The binder covers a largely hydrophobic surface of a LOG family protein from Porphyromonas gingivalis, formed by one face of a helix, the neighbouring strands and the loops around them. The binder itself is a helical miniprotein of 84 residues.

Target sequence: MKRFVSVIGPNKTKCSEELYLFGIDLGKYLIDLHWGIVCGGKFGFMEAVCKGARLSTEYDGFSTIGIIPELEKDEANDYCDFVLPTGLSFTRNFLVINASDYVIAAGGGAGTLSEISFAWQLKKTILCFSQYGGWSEKLAGVRIDNTCSNCILDLKELQDLKKYLPE

Starting design: DVSFERFIKASRKFIRAFLKFLDPFGDKKYTREEFLEEFNKHPEEGKELSRALAEFSKAAGEIDPNGGGKIFEAFEEQFFKNVR

The predicted pose of the binder on its target:
Amino acid sequence: MKRFVSVIGPNKTKCSEELYLFGIDLGKYLIDLHWGIVCGGKFGFMEAVCKGARLSTEYDGFSTIGIIPELEKDEANDYCDFVLPTGLSFTRNFLVINASDYVIAAGGGAGTLSEISFAWQLKKTILCFSQYGGWSEKLAGVRIDNTCSNCILDLKELQDLKKYLPE
Amino acid sequence: DVSFERFIKASRKFIRAFLKFLDPFGDKKYTREEFLEEFNKHPEEGKELSRALAEFSKAAGEIDPNGGGKIFEAFEEQFFKNVR
Repeated sequence: MKRFVSVIGPNKTKCSEELYLFGIDLGKYLIDLHWGIVCGGKFGFMEAVCKGARLSTEYDGFSTIGIIPELEKDEANDYCDFVLPTGLSFTRNFLVINASDYVIAAGGGAGTLSEISFAWQLKKTILCFSQYGGWSEKLAGVRIDNTCSNCILDLKELQDLKKYLPE
Repeated sequence: DVSFERFIKASRKFIRAFLKFLDPFGDKKYTREEFLEEFNKHPEEGKELSRALAEFSKAAGEIDPNGGGKIFEAFEEQFFKNVR
């Protein structure tokens, strides 16, 4: 049975070139580890991880799931393998977060902050890559409140994922 | 408050049942007959997905009138050979 990890990060306008390139590397690395990816299905970091997934020799055509806020699947980036057009606007983020026990974040502004907060309230294991700025950096290593017993995890490099993703 | 909590629980059940169910269908498209044949080999998973989708659609509609409205159509479009 394929397992999925949720990946969050900024849309195109808040995704630097450096973060986009990291997203490609992250996407490939996750598929190399035999994990599928669930994301918001839009652009920027979300597109980068879906694109990177296709670079893995383990890519199987159902490696990426894009859950989009719109009603039409053509609103998704070109690299999603399966698209769920929810019509839920902002609240579609709960489907993304609920798709896995593990949520990976990098960079991001207020949208990413709200998604990290949702993941915390839903008691997810949150893995923040802290070297690309944004709220992922600011929250890495933080225990927001007593909802969760563990802190938000602080990851510096892709290989750190092996410490936290099972198998 | 209660509606939102119901939506959160239904969202989790649906997306996890959906992801579990996708595994046997992979990158292949099906006729409805082929789908039903494969679906009937997994009666407990199929019942779980159907129930979870129904609960999610109800909860989503309570939050947003457009909520969940295209999920079934997108499922059909991406799985069935004869749907356009």

At the outset, the binder's first helix runs from target L88, F94 and L95 across to target F4, F62 and F82, while its fourth helix lies along target V83, P85 and T86. All structures and outcomes here are computed by a model, and none is measured in the lab. Each mutant is compared with the working design, the best one so far, and changes always refer to binder residues.

## Mutant 1

With F7→Y/F25→E, computed binding goes down sharply. Binder F7 rests against target L88, T91 and F94, while binder F25 only grazes target F62. The mutant cannot be placed reliably. Both changes bring polar groups toward greasy surfaces, and either could be responsible.

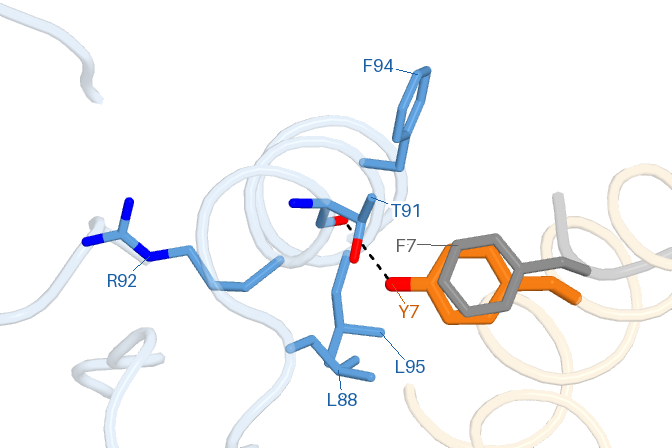
Binder F7→Y beside target L88, T91, F94 and L95, with the old side chain gray, the new one orange and target residues blue. Throughout, dashed lines are the polar contacts of just the one model drawn; a bond that most other predictions lack is treated as absent in the text.

## Mutant 2

F18→K/A74→L is predicted to be very damaging. Binder F18 lies against target F82, and binder A74 against target P85. The model finds no convincing complex. Lysine may put a charge on a nonpolar patch, and leucine may crowd a spot that fits alanine.

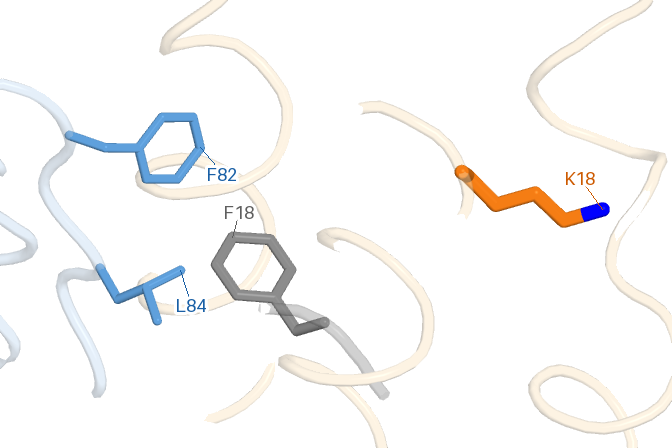
Binder F18→K near target F82 and L84, with the mutant laid onto the earlier pose.

## Mutant 3

R16→L/F18→W is expected to reduce affinity greatly. Binder R16 forms a salt bridge with target D101 and a hydrogen bond to the backbone of target N98, neither of which leucine's side chain can make. Tryptophan may also be too bulky beside target F82, but the mutant's placement is too uncertain to tell.

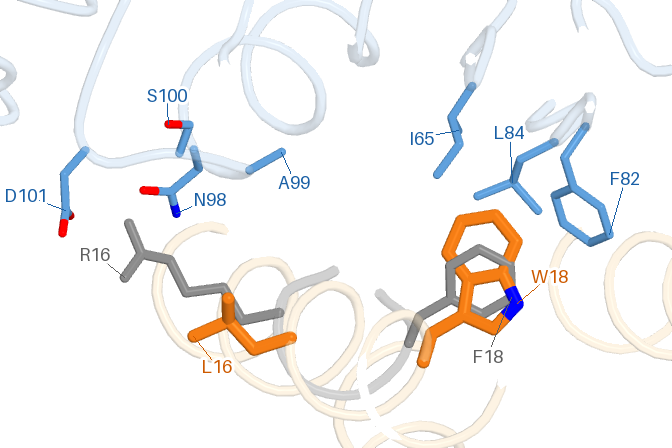
Binder R16→L/F18→W with target I65, F82, L84, N98 and D101.

## Mutant 4

L19→Y is predicted to be tolerated, leaving binding about the same. The leucine nestles among target F4, V38 and A99. In a different pose, the tyrosine touches target M1 and hydrogen-bonds to the backbone of target A99. The trade appears even, and the working design keeps leucine.

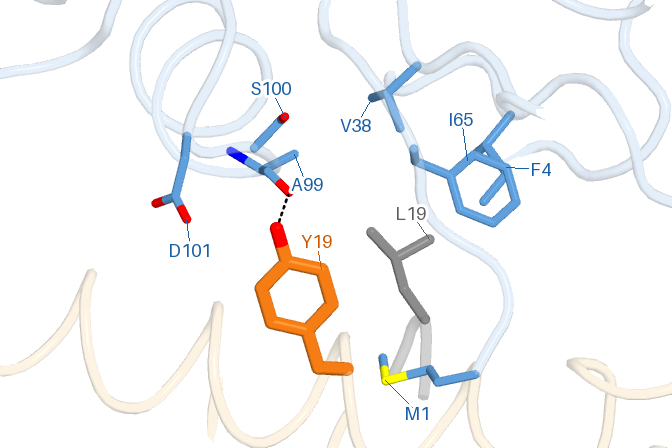
Binder L19→Y among target M1, F4, V38 and A99.

## Mutant 5

The F4→Y mutant is expected to be a weaker binder. Binder F4 leans on target F94, and with one added hydroxyl the model no longer settles on a pose. A hydroxyl is costly to bury without a hydrogen-bonding partner, which may be the difficulty here.

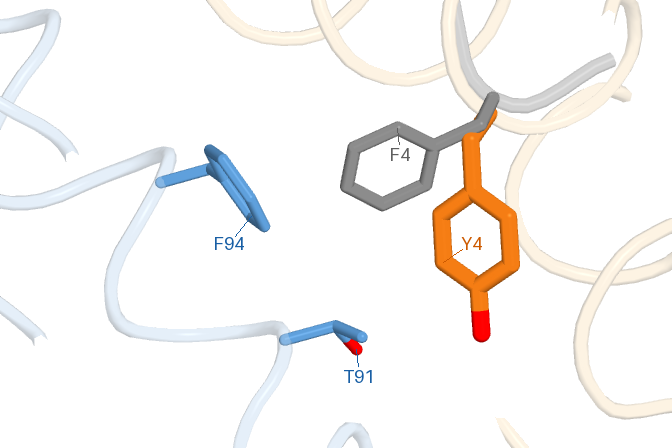
Binder F4→Y beside target T91 and F94.

## Mutant 6

Computed binding falls steeply with F14→V/L22→D/D23→A. Binder F14 meets target L95, binder L22 sits among target F62, I65 and F82, and binder D23 touches target M1. No dependable complex emerges. An aspartate in that hydrophobic cluster is a likely culprit, though it is not tested alone.

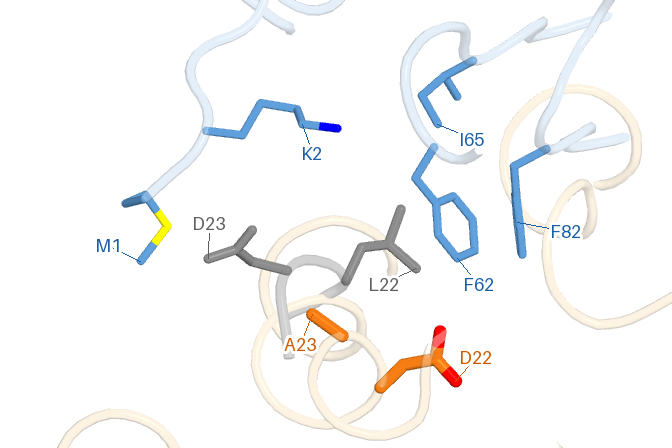
Binder L22→D/D23→A near target M1, F62, I65 and F82, with the mutant laid onto the earlier pose.

## Mutant 7

D1→G/D23→S is predicted to be advantageous. Binder position 1 has no lasting target contact before or after. Binder D23 lies against target M1, whereas serine just brushes target M1, K2 and F62, and binder Q78 loosens its contact with target K73. These contacts do not explain the gain. Both changes enter the working design.

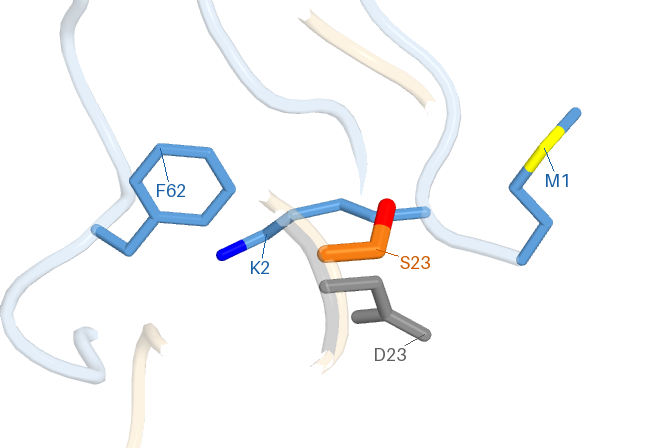
Binder D23→S near target M1, K2 and F62.

## Mutant 8

F4→M/F18→Q/D27→L is expected to give a much weaker binder. It removes the aromatic rings facing target F94 (binder F4) and target F82 and L84 (binder F18), while binder D27 has no steady contact to lose. The mutant's position is unresolved, plausibly because hydrophobic contact is weakened in both places at once.

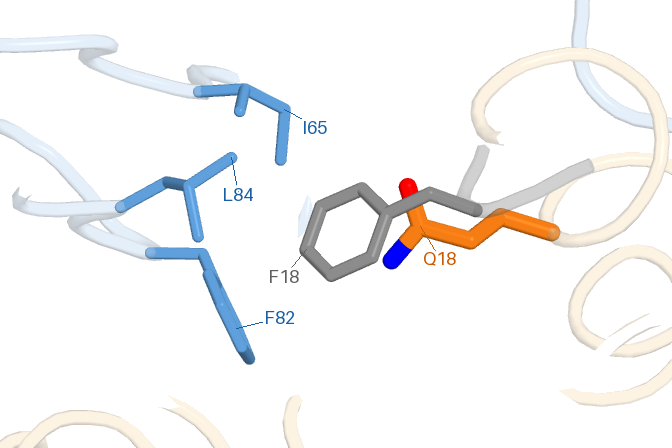
Binder F18→Q near target I65, F82 and L84, with the mutant laid onto the earlier pose.

## Mutant 9

With F7→L, computed binding goes down. The phenylalanine spans target L88, T91 and F94, but leucine reaches only T91. In this pose, the smaller side chain seems unable to fill the space.

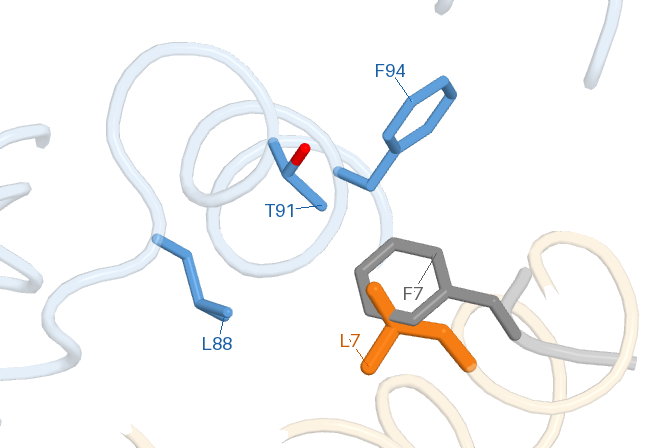
Binder F7→L beside target L88, T91 and F94.

## Mutant 10

F4→I/Q78→L is expected to reduce affinity. Isoleucine loses the contact that binder F4 makes with target F94. At binder position 78, a glancing contact with target K73 gives way to leucine resting on target F82. The lost aromatic contact may outweigh the new one, in keeping with mutant 5.

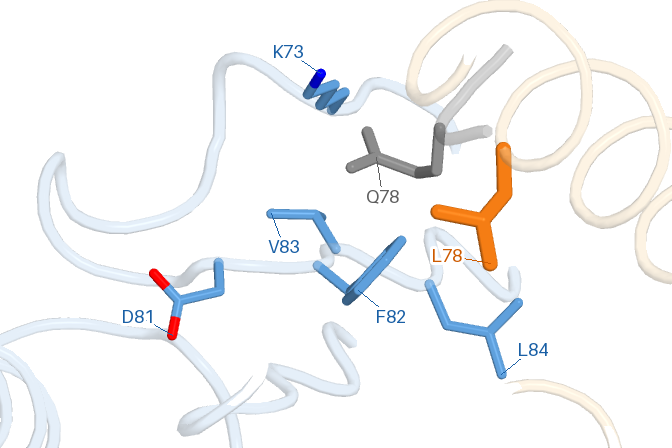
Binder Q78→L near target K73, F82 and V83.

## Mutant 11

I8→L/L19→E/F79→L is expected to enhance affinity. The pose shifts, and binder E19 gives up leucine's contacts with target V38 and A99 to lie along target R3 and F4, hydrogen-bonding to the F4 backbone. Binder L8 stays on target F94 and adds side-chain contact with target N98, while binder L79 reaches target F62 as well as F82.

Elsewhere, binder F7 moves from target F94 to L95, binder R12 engages target A99, and binder S11 lets go of target L95 and N98. No single change can be credited, and all three join the working design.

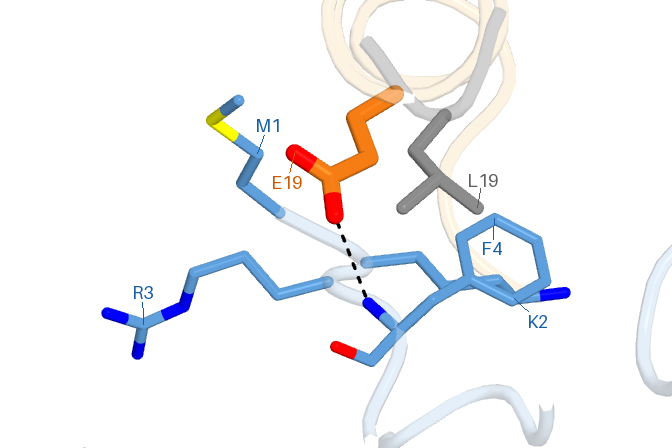
Binder L19→E beside target M1, K2, R3 and F4, with the old binder laid onto the new pose.

## Mutant 12

F18→Q/F75→L is predicted to be severely damaging. Binder F18 now fits among target F4, I65 and F82, and binder F75 covers target F82 and L84. Without these rings the model cannot seat the binder with confidence, suggesting that this patch needs large nonpolar partners.

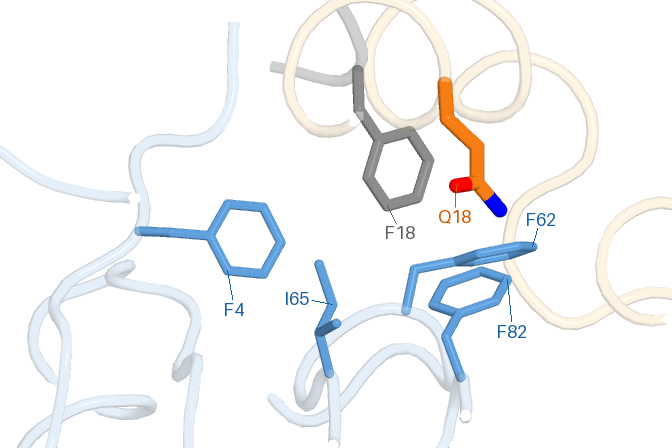
Binder F18→Q among target F4, F62, I65 and F82.

## Mutant 13

For D27→Y/F75→I, computed binding drops a long way. Binder D27 hydrogen-bonds to target H34 but sits near the like-charged target E58. Tyrosine instead touches target K2 and H34 and hydrogen-bonds to the backbone of target M1. Binder I75 still meets target F82 and L84, and binder L22 and K29 gain contacts.

However, binder N82 loses its hydrogen bonds to the backbone of target G61 and D81. That loss, or a poorer fit of isoleucine, may contribute, but the contacts do not clearly account for so large a drop.

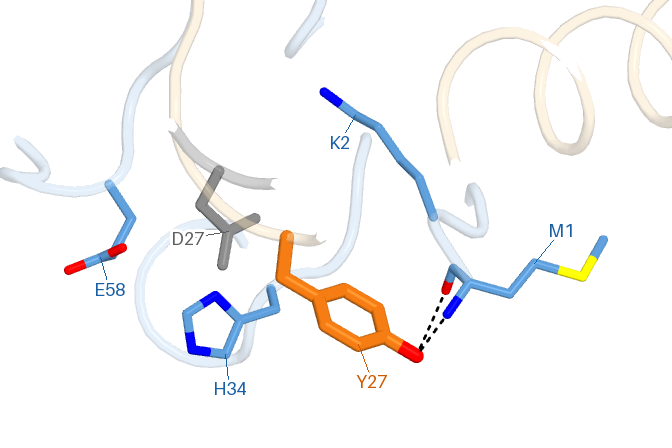
Binder D27→Y near target M1, K2, H34 and E58.

## Mutant 14

F7→L is expected to make a stronger binder. Leucine keeps the ring's contacts with target L88 and L95, while binder F4 and L8 gain target F118 and binder F14 gains target L84.

The same change lowers computed binding in mutant 9, before the pose shifts. Position 7 no longer touches target F94, and here a smaller side chain may let the helix settle closer. The working design takes up L7.

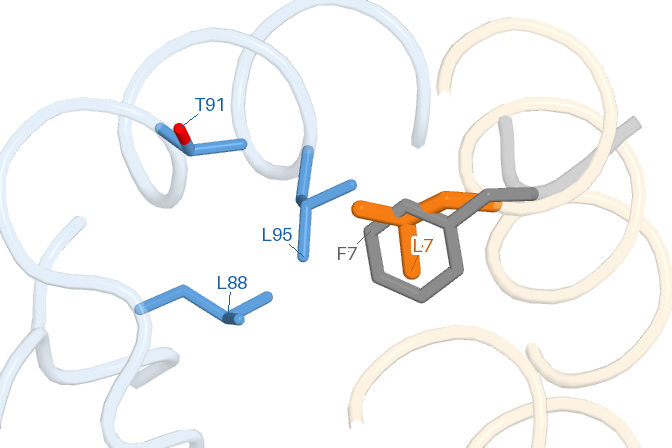
Binder F7→L beside target L88, T91 and L95.

## Mutant 15

L7→D/E19→L is expected to reduce affinity drastically. Aspartate puts a charge where binder L7 meets target L88 and L95, and leucine cannot make the hydrogen bond from binder E19 to the backbone of target F4. No trustworthy pose results. Since earlier designs accommodate L19, the aspartate is the likelier cause, though this is not isolated.

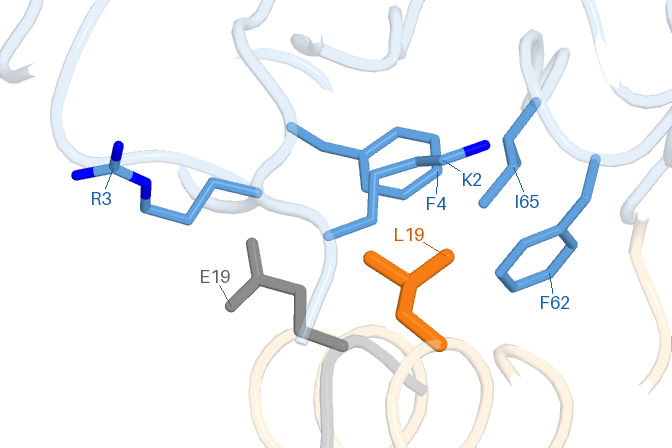
Binder E19→L near target K2, R3, F4 and F62.

## What this target wants

The best design overall is mutant 14, which carries D1→G/F7→L/I8→L/L19→E/D23→S/F79→L. Its interface is modelled with confidence, and it is predicted to bind far more strongly than the starting design.

Final design: GVSFERLLKASRKFIRAFEKFLSPFGDKKYTREEFLEEFNKHPEEGKELSRALAEFSKAAGEIDPNGGGKIFEAFEEQLFKNVR

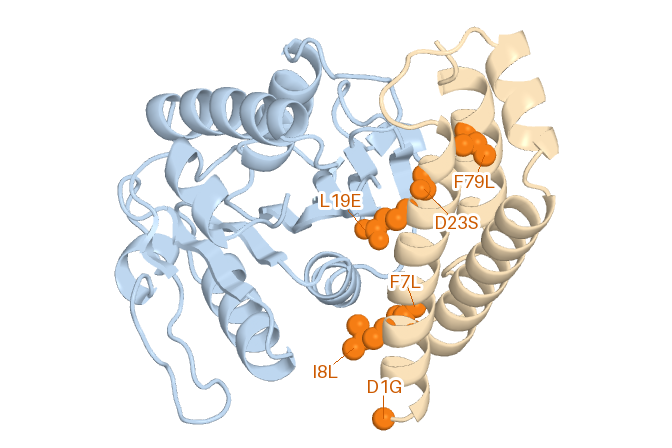
The final complex, with the target pale blue, the binder pale orange and the side chains that differ from the start as orange spheres.

The predictions favor nonpolar side chains on two target patches. On the helical patch, binder F4 and L8 cover target F94 and F118, while binder L7 meets target L88 and L95. Phenylalanine is preferred at binder position 4, whereas the best size at position 7 depends on the pose. On the patch around target F82, binder F18 and F75 supply aromatic rings, supported by binder L22 and L79 against target F62.

Polar contacts border these patches in the final model. Binder E19, G68, Q78 and N82 hydrogen-bond to the target backbone, and binder R12, K70 and E77 form salt bridges with target D101, E72 and K73, respectively. Their individual contributions are untested.

The predictions argue against charged or polar side chains at binder positions 4, 7, 18 and 22, and against replacing F18 or F75, although most of that evidence comes from combined changes. They favor keeping both patches snugly covered, with side-chain size judged afresh whenever the pose moves.